# Side-chain swaps in a nanobody against a Streptomyces hydrolase-family protein

The target is a gamma-glutamyl-gamma-aminobutyrate hydrolase family protein from Streptomyces.

Target sequence: MRPGTCPAKTASGPPRPRWSRRWGHRHDRFRGRLPVKEVGGGDLAPHRYGATDTHDSVYDVDDLQDTFDLQVAWRALESGLPLLAVCRGMQVVNVALGGTLEQDMGGPQREHRHLVHPVAIRRGTLLEQATGAEKVEASCYHHQRVDRLGGGLEVTARAADGTPEGLELPEARGWFTAVQWHPEDTAHEDAAQHGLFAALVRAAR

Starting nanobody, numbered sequentially along the chain: QVQLVESGGGLVQAGGSLRLSCAASGFTISNGYTAWYRQAPGKEREWVAAIYGSRGGIKYADSVKGRFTISRDNAKNTVYLQMNSLKPEDTAVYYCYVLSDDQYWGQGTQVTVSA

This is the structural model for those sequences.
């Protein structure tokens, strides 16, 4: 796994985007599920959020992949298809709506790279409804964070140091929530994390 | 040739009005995320207003609600920002932003509000 990105779960090989799996029985007329984009590239190109400098920790930039990912994120939001954006996916949505990223969290924020840590969830959000909780233990592996929010986004969860860990868009036509951590890492043993994927499946029906 | 071109900036007294325009060529804005951003000297770029797709809502930053109006003329492929009751704090370079098949930013138009 590349340093400074959301690392893959290591138990059985590289992680797969969970939202690419089919859920429930086959209903060909209702195949509206949108893949969760989790792994597939390095950091977003800094120019995508207006940065003129590139921090040394930025790696594996693929500008054409960024175009594709930004377009997919917007099309899902605009069409009302259910969307759960995870880790890099949250950053893509933020930048898609014109937001910015802090290119390297360095110093105290590096604690987000290899720890399960508490994240506070705002009441009344889709995230709170999906997890059934106002606090979760989040498996967190990221070296970048959201800086300025994309237009219309609201923070729905924060780490103890104030880092935005969840985003939602009230103007979205469909079900949308985003998290900076990896709910797939602990969903097998944490009902709150499993609840995120269950909520995505329910919205896709 | 793909481009966004802003116009309508200038110098205005506090309390005055300006109308910004952003004309798109080479792509269609009607089903895109269309927005205005601004950046004051020494500050980070900030979101001002947006139209979310062909049927999406319109949303404003709290700092401009009630004073600014975003609109879109799909026949002219143009986004507007009507800015009323301008304050010195509104002084910035205003950028048009569209996300459709890719990200498109305009070059910006300067708005200066004198006290």
């Amino acid at each position: 796994m590349r340093p400074g990105t959301c690392p893959a779960k290591t138990a059985s090989g590289p992680p797969r985007p969970r939202w690419s799996r089919r859920w429930g029985h086959r209903h060909d007329r209702f195949r509206g599920r949108l893949p969760v984009k989790e792994v597939g590239g390095g950091d977003l190109a800094p120019h995508r959020y207006g940065a003129t400098d590139t921090h040394d920790s930025v790696y594996d930039v693929d500008d054409l992949q960024d175009t594709f990912d930004l377009q997919v994120a917007w099309r899902a939001l605009e069409s009302g298809l259910p969307l759960l954006a995870v880790c890099r996916g949250m950053q893509v949505v933020n930048v898609a709506l014109g937001g910015t990223l802090e290119q390297d969290m360095g110093g105290p924020q590096r604690e987000h790279r290899h720890l399960v840590h508490p994240v506070a969830i705002r009441r009344g959000t889709l995230l709170e409804q999906a997890t059934g909780a106002e606090k979760v233990e989040a498996s967190c592996y990221h070296h970048q964070r959201v800086d300025r929010l994309g237009g219309g986004l609201e923070v729905t969860a924060r780490a103890a140091d104030g880092t935005p860990e969840g985003l939602e868009l009230p103007e979205a036509r469909g079900w949308f929530t985003a998290v900076q951590w990896h709910p797939e890492d602990t969903a097998h043993e944490d009902a709150a994390q499993h609840g995120l994927f269950a909520a995505l499946v329910r919205a896709a029906r | 040739q793909v481009q966004l071109v802003e116009s309508g900036g200038g110098l205005v007294q506090a309390g005055g009005s300006l109308r910004l325009s952003c004309a798109a060529s080479g792509f269609t804005i009607s089903n895109g995320y269309t927005a205005w951003y601004r950046q004051a000297p020494g500050k980070e770029r900030e979101w001002v207003a947006a139209i979310y797709g062909s049927r999406g809502g319109i949303k404003y930053a709290d700092s401009v609600k009630g004073r600014f109006t975003i609109s879109r003329d799909n026949a002219k492929n143009t986004v507007y920002l009507q800015m009323n009751s301008l304050k010195p704090e509104d002084t910035a370079v205003y950028y048009c932003y569209v996300l459709s098949d890719d990200q498109y930013w305009g070059q910006g138009t300067q708005v200066t509000v004198s006290a």

All structures and binding changes reported here are computed predictions, not experimental observations.

## CDR3 and CDR1 against the target's helices

By the model's reckoning, the p.Asp102Gln variant is a weaker binder than the starting design, the initial incumbent. Binder Asp102, in CDR3, forms a salt bridge with target Arg48 and rests against Thr67, whereas the neutral glutamine only grazes Thr67. Losing the charge pair is the likely cost, although framework contacts also shift. Asp102 stays.

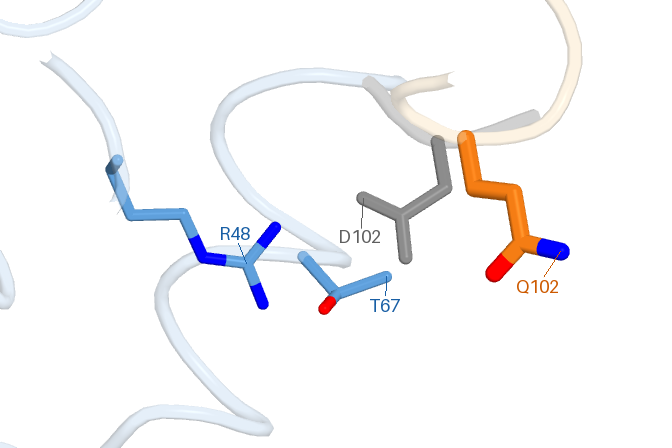
The p.Asp102Gln swap near target Arg48 and Thr67, with the old side chain in gray, the new one in orange and target residues in blue. The close-ups each come from a single predicted structure, whose polar contacts are dashed; only those that persist from model to model count as bonds in the text.

For p.Gly32Ala, the predicted effect on binding is favorable, and this variant becomes the incumbent. Either residue at this CDR1 position only brushes target Trp74, and binder Leu99 loses its contact with target Leu70, so the contacts do not explain the gain. Alanine may steady the loop by restricting a flexible backbone.

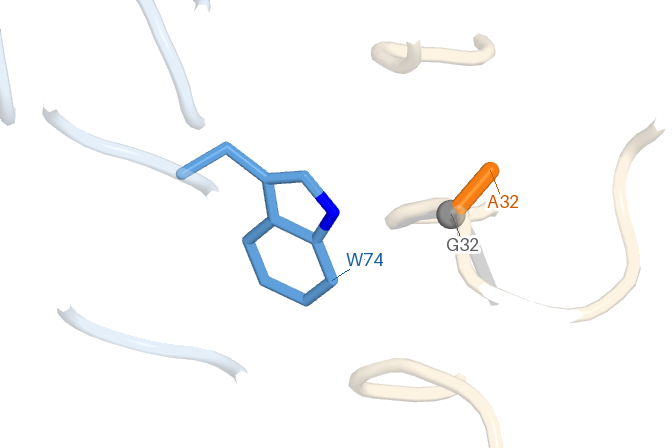
The p.Gly32Ala swap beside target Trp74.

## CDR2 near Arg173

As a result of p.Arg55Ser, much predicted affinity is lost. Binder Arg55, in CDR2, lies close to the like-charged target Arg173, and serine removes that apparent repulsion while touching the same residue. The contacts leave this large loss unexplained, and the incumbent keeps Arg55.

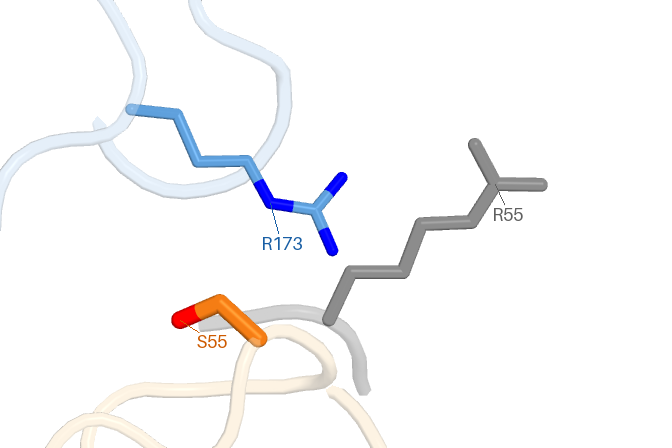
The p.Arg55Ser swap beside target Arg173.

## The Trp74 surface and neighboring loops

Together, p.Tyr33Phe and p.Leu99Phe appear beneficial to binding in the model, and both are carried forward. In CDR1, Phe33 keeps the tyrosine's packing against target Trp74 and Leu97 but gives up its hydrogen bond to the Leu97 backbone. In CDR3, Leu99 touches target Trp74 and Ala96, and the larger Phe99 also reaches Leu70 and Gln71.

Nearby, binder Asp101 gains a backbone hydrogen bond to target Gln71, while Asp102 loses contact with Thr67. Fuller coverage of this largely hydrophobic helical surface is a plausible reason for the gain, but neither swap is tested alone.

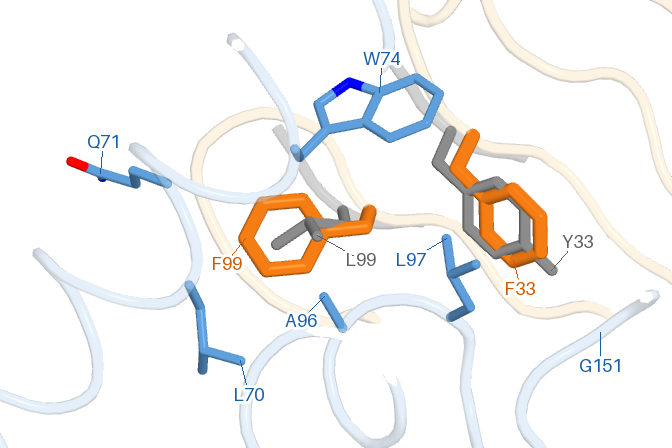
The p.Tyr33Phe and p.Leu99Phe swaps among target Leu70, Gln71, Trp74, Ala96, Leu97 and Gly151.

There is reason to expect that p.Tyr52Lys with p.Tyr97Ile makes binding much weaker. In the incumbent, CDR2 Tyr52 hydrogen-bonds to the backbone of target Gly151 and packs against Leu169 and Glu171. CDR3 Tyr97 hydrogen-bonds to the backbone of target Val95 and Ala96 and lies across Ala96, Leu97 and Gly98. With both rings replaced, the model cannot place the nanobody reliably, so the new contacts are unknown. The loss cannot be divided between the swaps, and both tyrosines stay.

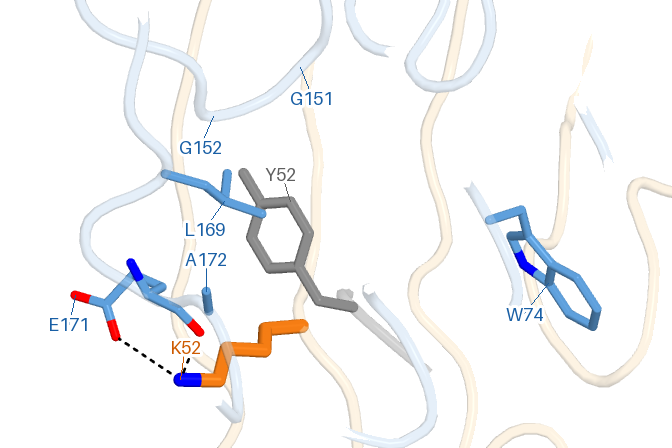
The p.Tyr52Lys swap near target Trp74, Gly151, Gly152, Leu169, Glu171 and Ala172.

By the model's reckoning, the variant with p.Ala32Leu and p.Asp101His is a far weaker binder than the incumbent. The swapped residues' own contacts hardly change: Leu32 still only skims target Trp74, and His101 keeps the backbone hydrogen bond to Gln71. Elsewhere, binder Asn31 loses its backbone hydrogen bond to target Trp74, and binder Ser54 no longer hydrogen-bonds to Glu78. The bulkier leucine may displace the loops, though the histidine could also be responsible. Neither swap is kept.

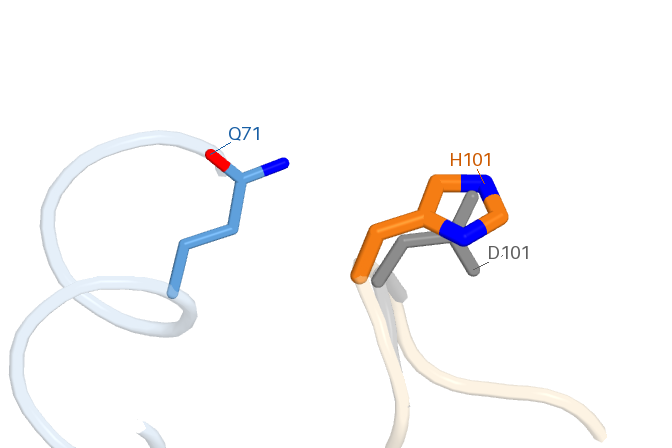
The p.Asp101His swap beside target Gln71.

For p.Asn31Ser with p.Thr34Leu, the prediction is essentially no effect on binding. Like asparagine, Ser31 in CDR1 touches target Glu78 and bonds to Trp74 through the backbone, an interaction that needs no particular side chain. Binder position 34 makes no lasting target contact as either threonine or leucine. The incumbent is unchanged.

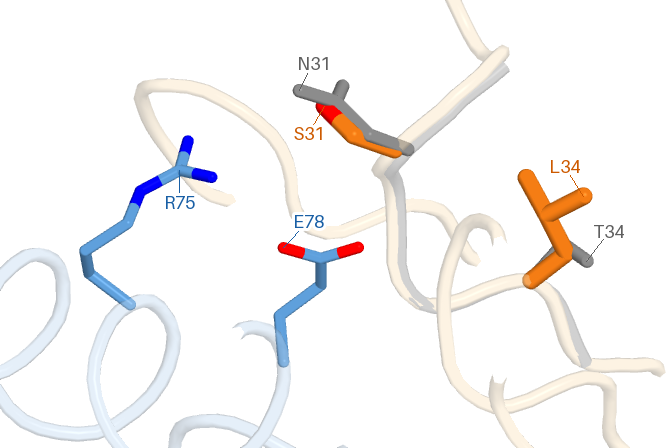
The p.Asn31Ser and p.Thr34Leu swaps, with target Arg75 and Glu78.

## CDR3 around Val95 and CDR1 along the helices

As a result of p.Gln103Met, predicted affinity is neither appreciably gained nor lost. Binder Gln103, in CDR3, hydrogen-bonds to target Arg48 and to the backbone of Arg48 and Val95, and it packs against Arg48 and Leu70. Methionine, of similar length, keeps only the packing. The hydrogen bonds may contribute little once the cost of shedding water is paid. Gln103 remains.

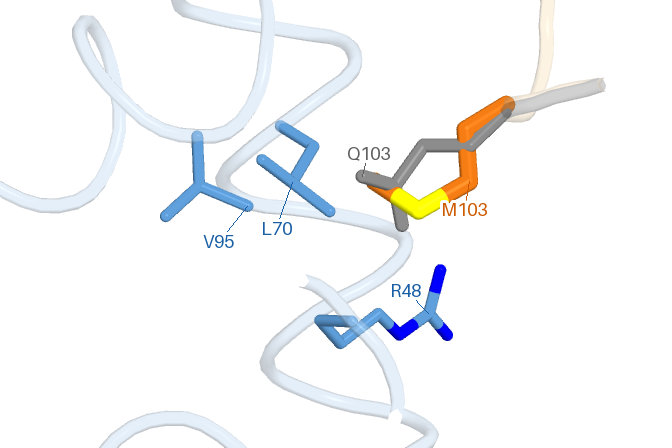
The p.Gln103Met swap near target Arg48, Leu70 and Val95.

In the model, p.Tyr97Asp appears strongly detrimental to binding, and it is not adopted. Binder Tyr97 lies over target Ala96 to Gly98 and bonds to backbone atoms there, whereas the aspartate variant has no trustworthy docked structure. A short, charged side chain is probably unable to replace either the ring's coverage or the hydroxyl's reach. Here, a swap at position 97 alone is enough to cause a large predicted loss.

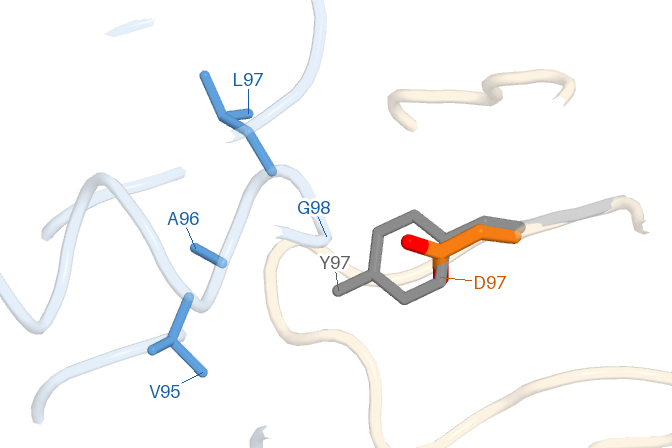
The p.Tyr97Asp variant laid onto the incumbent's pose, beside target Val95, Ala96, Leu97 and Gly98.

There is reason to expect that p.Asn31Phe leaves binding about as strong as before. Phe31 retains the backbone hydrogen bond to target Trp74 and the contact with Glu78. The ring finds no new partner, and the incumbent stands.

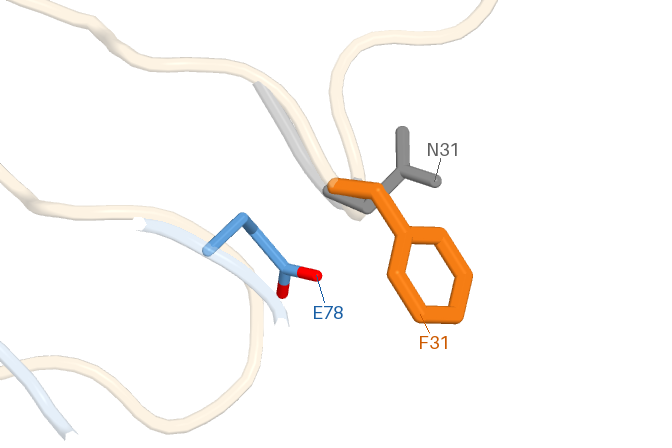
The p.Asn31Phe swap beside target Glu78.

By the model's reckoning, the p.Tyr97Val variant is a much weaker binder than the incumbent, which keeps its tyrosine. Valine cannot reproduce the side-chain hydrogen bonds to target Val95 and Ala96, and again no dependable pose emerges. Because valine is uncharged, the aspartate's charge cannot be the whole explanation at this position. The shared problem is more likely the loss of the ring, its hydroxyl or both.

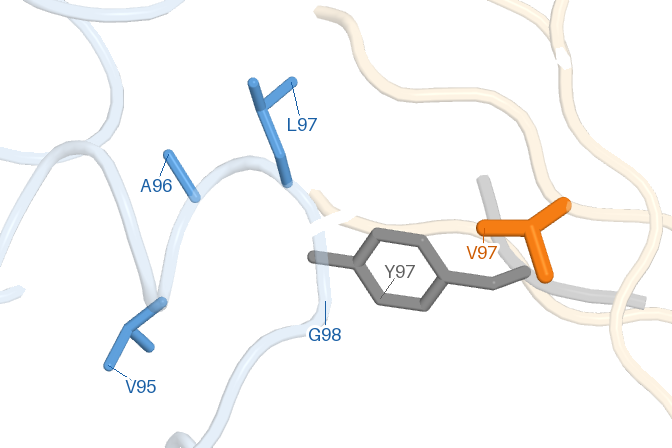
The p.Tyr97Val swap near target Val95, Ala96, Leu97 and Gly98.

For p.Phe33Leu, the computed effect on binding is negligible. Leucine packs against target Trp74 and Leu97 just as phenylalanine does, suggesting that this binder position needs hydrophobic bulk more than an aromatic ring. Phe33 is retained.

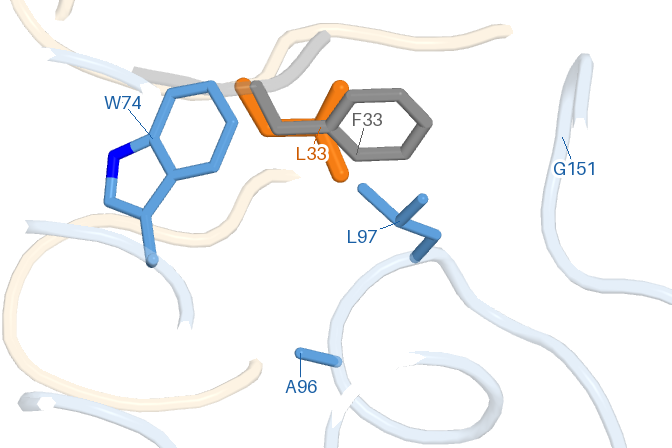
The p.Phe33Leu swap among target Trp74, Ala96, Leu97 and Gly151.

## CDR2 near Glu171 and CDR1 near Glu78

As a result of p.Asn31Leu and p.Tyr52Phe together, predicted affinity stays about level. Leu31 keeps the backbone hydrogen bond to target Trp74 but loses contact with Glu78. Phe52 gives up the hydrogen bond to target Gly151 and packs against it instead, while still touching Leu169 and Glu171. Binder Phe33 also gains contact with Gly151. The hydroxyl at position 52 therefore seems dispensable in this pairing, though neither swap is carried forward.

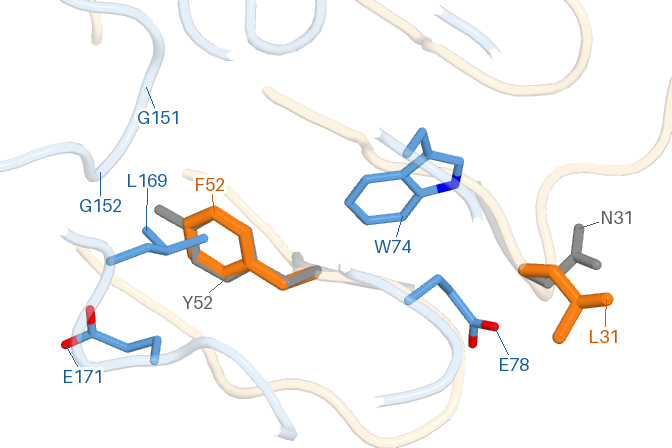
The p.Asn31Leu and p.Tyr52Phe swaps, with target Trp74, Glu78, Gly151, Gly152, Leu169 and Glu171.

In the model, p.Gly57Lys appears inconsequential for binding. Binder Gly57, in CDR2, has only glancing contact with target Glu171, and so does the lysine. Despite the opposite charges, no salt bridge forms, and the glycine stays.

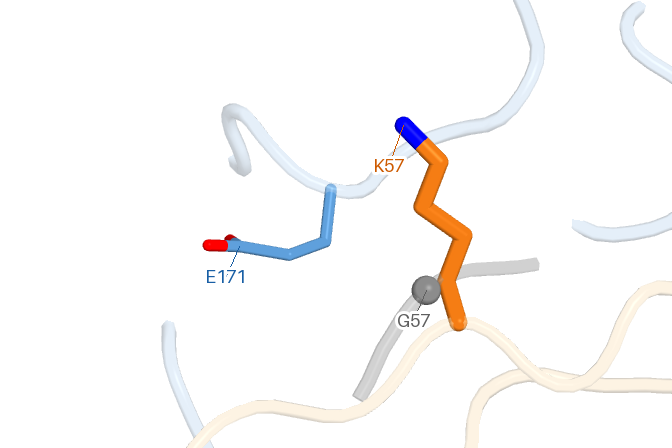
The p.Gly57Lys swap beside target Glu171.

There is reason to expect that p.Asn31Glu makes binding neither noticeably stronger nor weaker. Glu31 preserves the backbone hydrogen bond to target Trp74, but where asparagine packs against Glu78, it brings a like charge close. Its tolerance fits the other swaps here and suggests that this position works mainly through its backbone. The incumbent keeps Asn31.

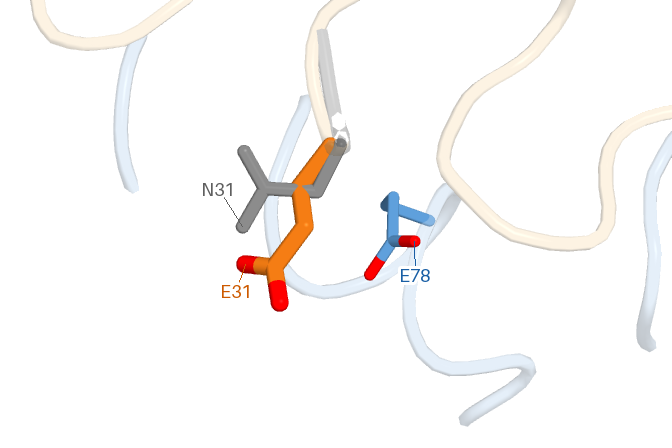
The p.Asn31Glu swap beside target Glu78.

## The interface as a whole

The best design carries p.Gly32Ala, p.Tyr33Phe and p.Leu99Phe. It is predicted to bind far better than the starting nanobody, with a confidently modelled interface.

Final sequence: QVQLVESGGGLVQAGGSLRLSCAASGFTISNAFTAWYRQAPGKEREWVAAIYGSRGGIKYADSVKGRFTISRDNAKNTVYLQMNSLKPEDTAVYYCYVFSDDQYWGQGTQVTVSA

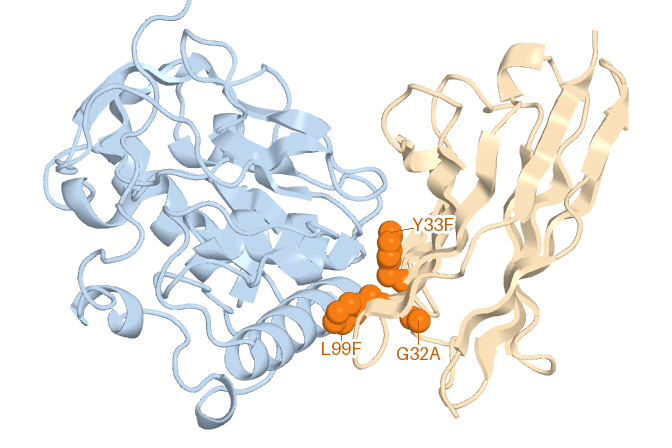
The final complex, with the target in pale blue, the binder in pale orange and the side chains that differ from the start as orange spheres.

The predictions favor hydrophobic coverage of the target's helical surface around Leu70, Trp74, Ala96 and Leu97. The binder supplies this with phenylalanine at 99, phenylalanine or leucine at 33, and Tyr97, which also bonds to the target backbone. Around this core, they favor an acidic residue at 102 facing target Arg48, alanine at 32, and arginine at 55 despite its like-charged neighbor. An aromatic ring at 52 appears to suit the target's Gly151 and Glu171 loops.

Binder Tyr37, Trp47 and Lys59 also contact those loops, Ser54 bonds to target Glu78, and Lys59 forms salt bridges with Glu154 and Glu171, but none of these binder positions is varied. Positions 31, 34, 57 and 103 tolerate the swaps tried without a predicted gain.

The models argue against smaller, nonaromatic residues at binder position 97, serine at 55, glutamine at 102, and the pairing of Leu32 with His101.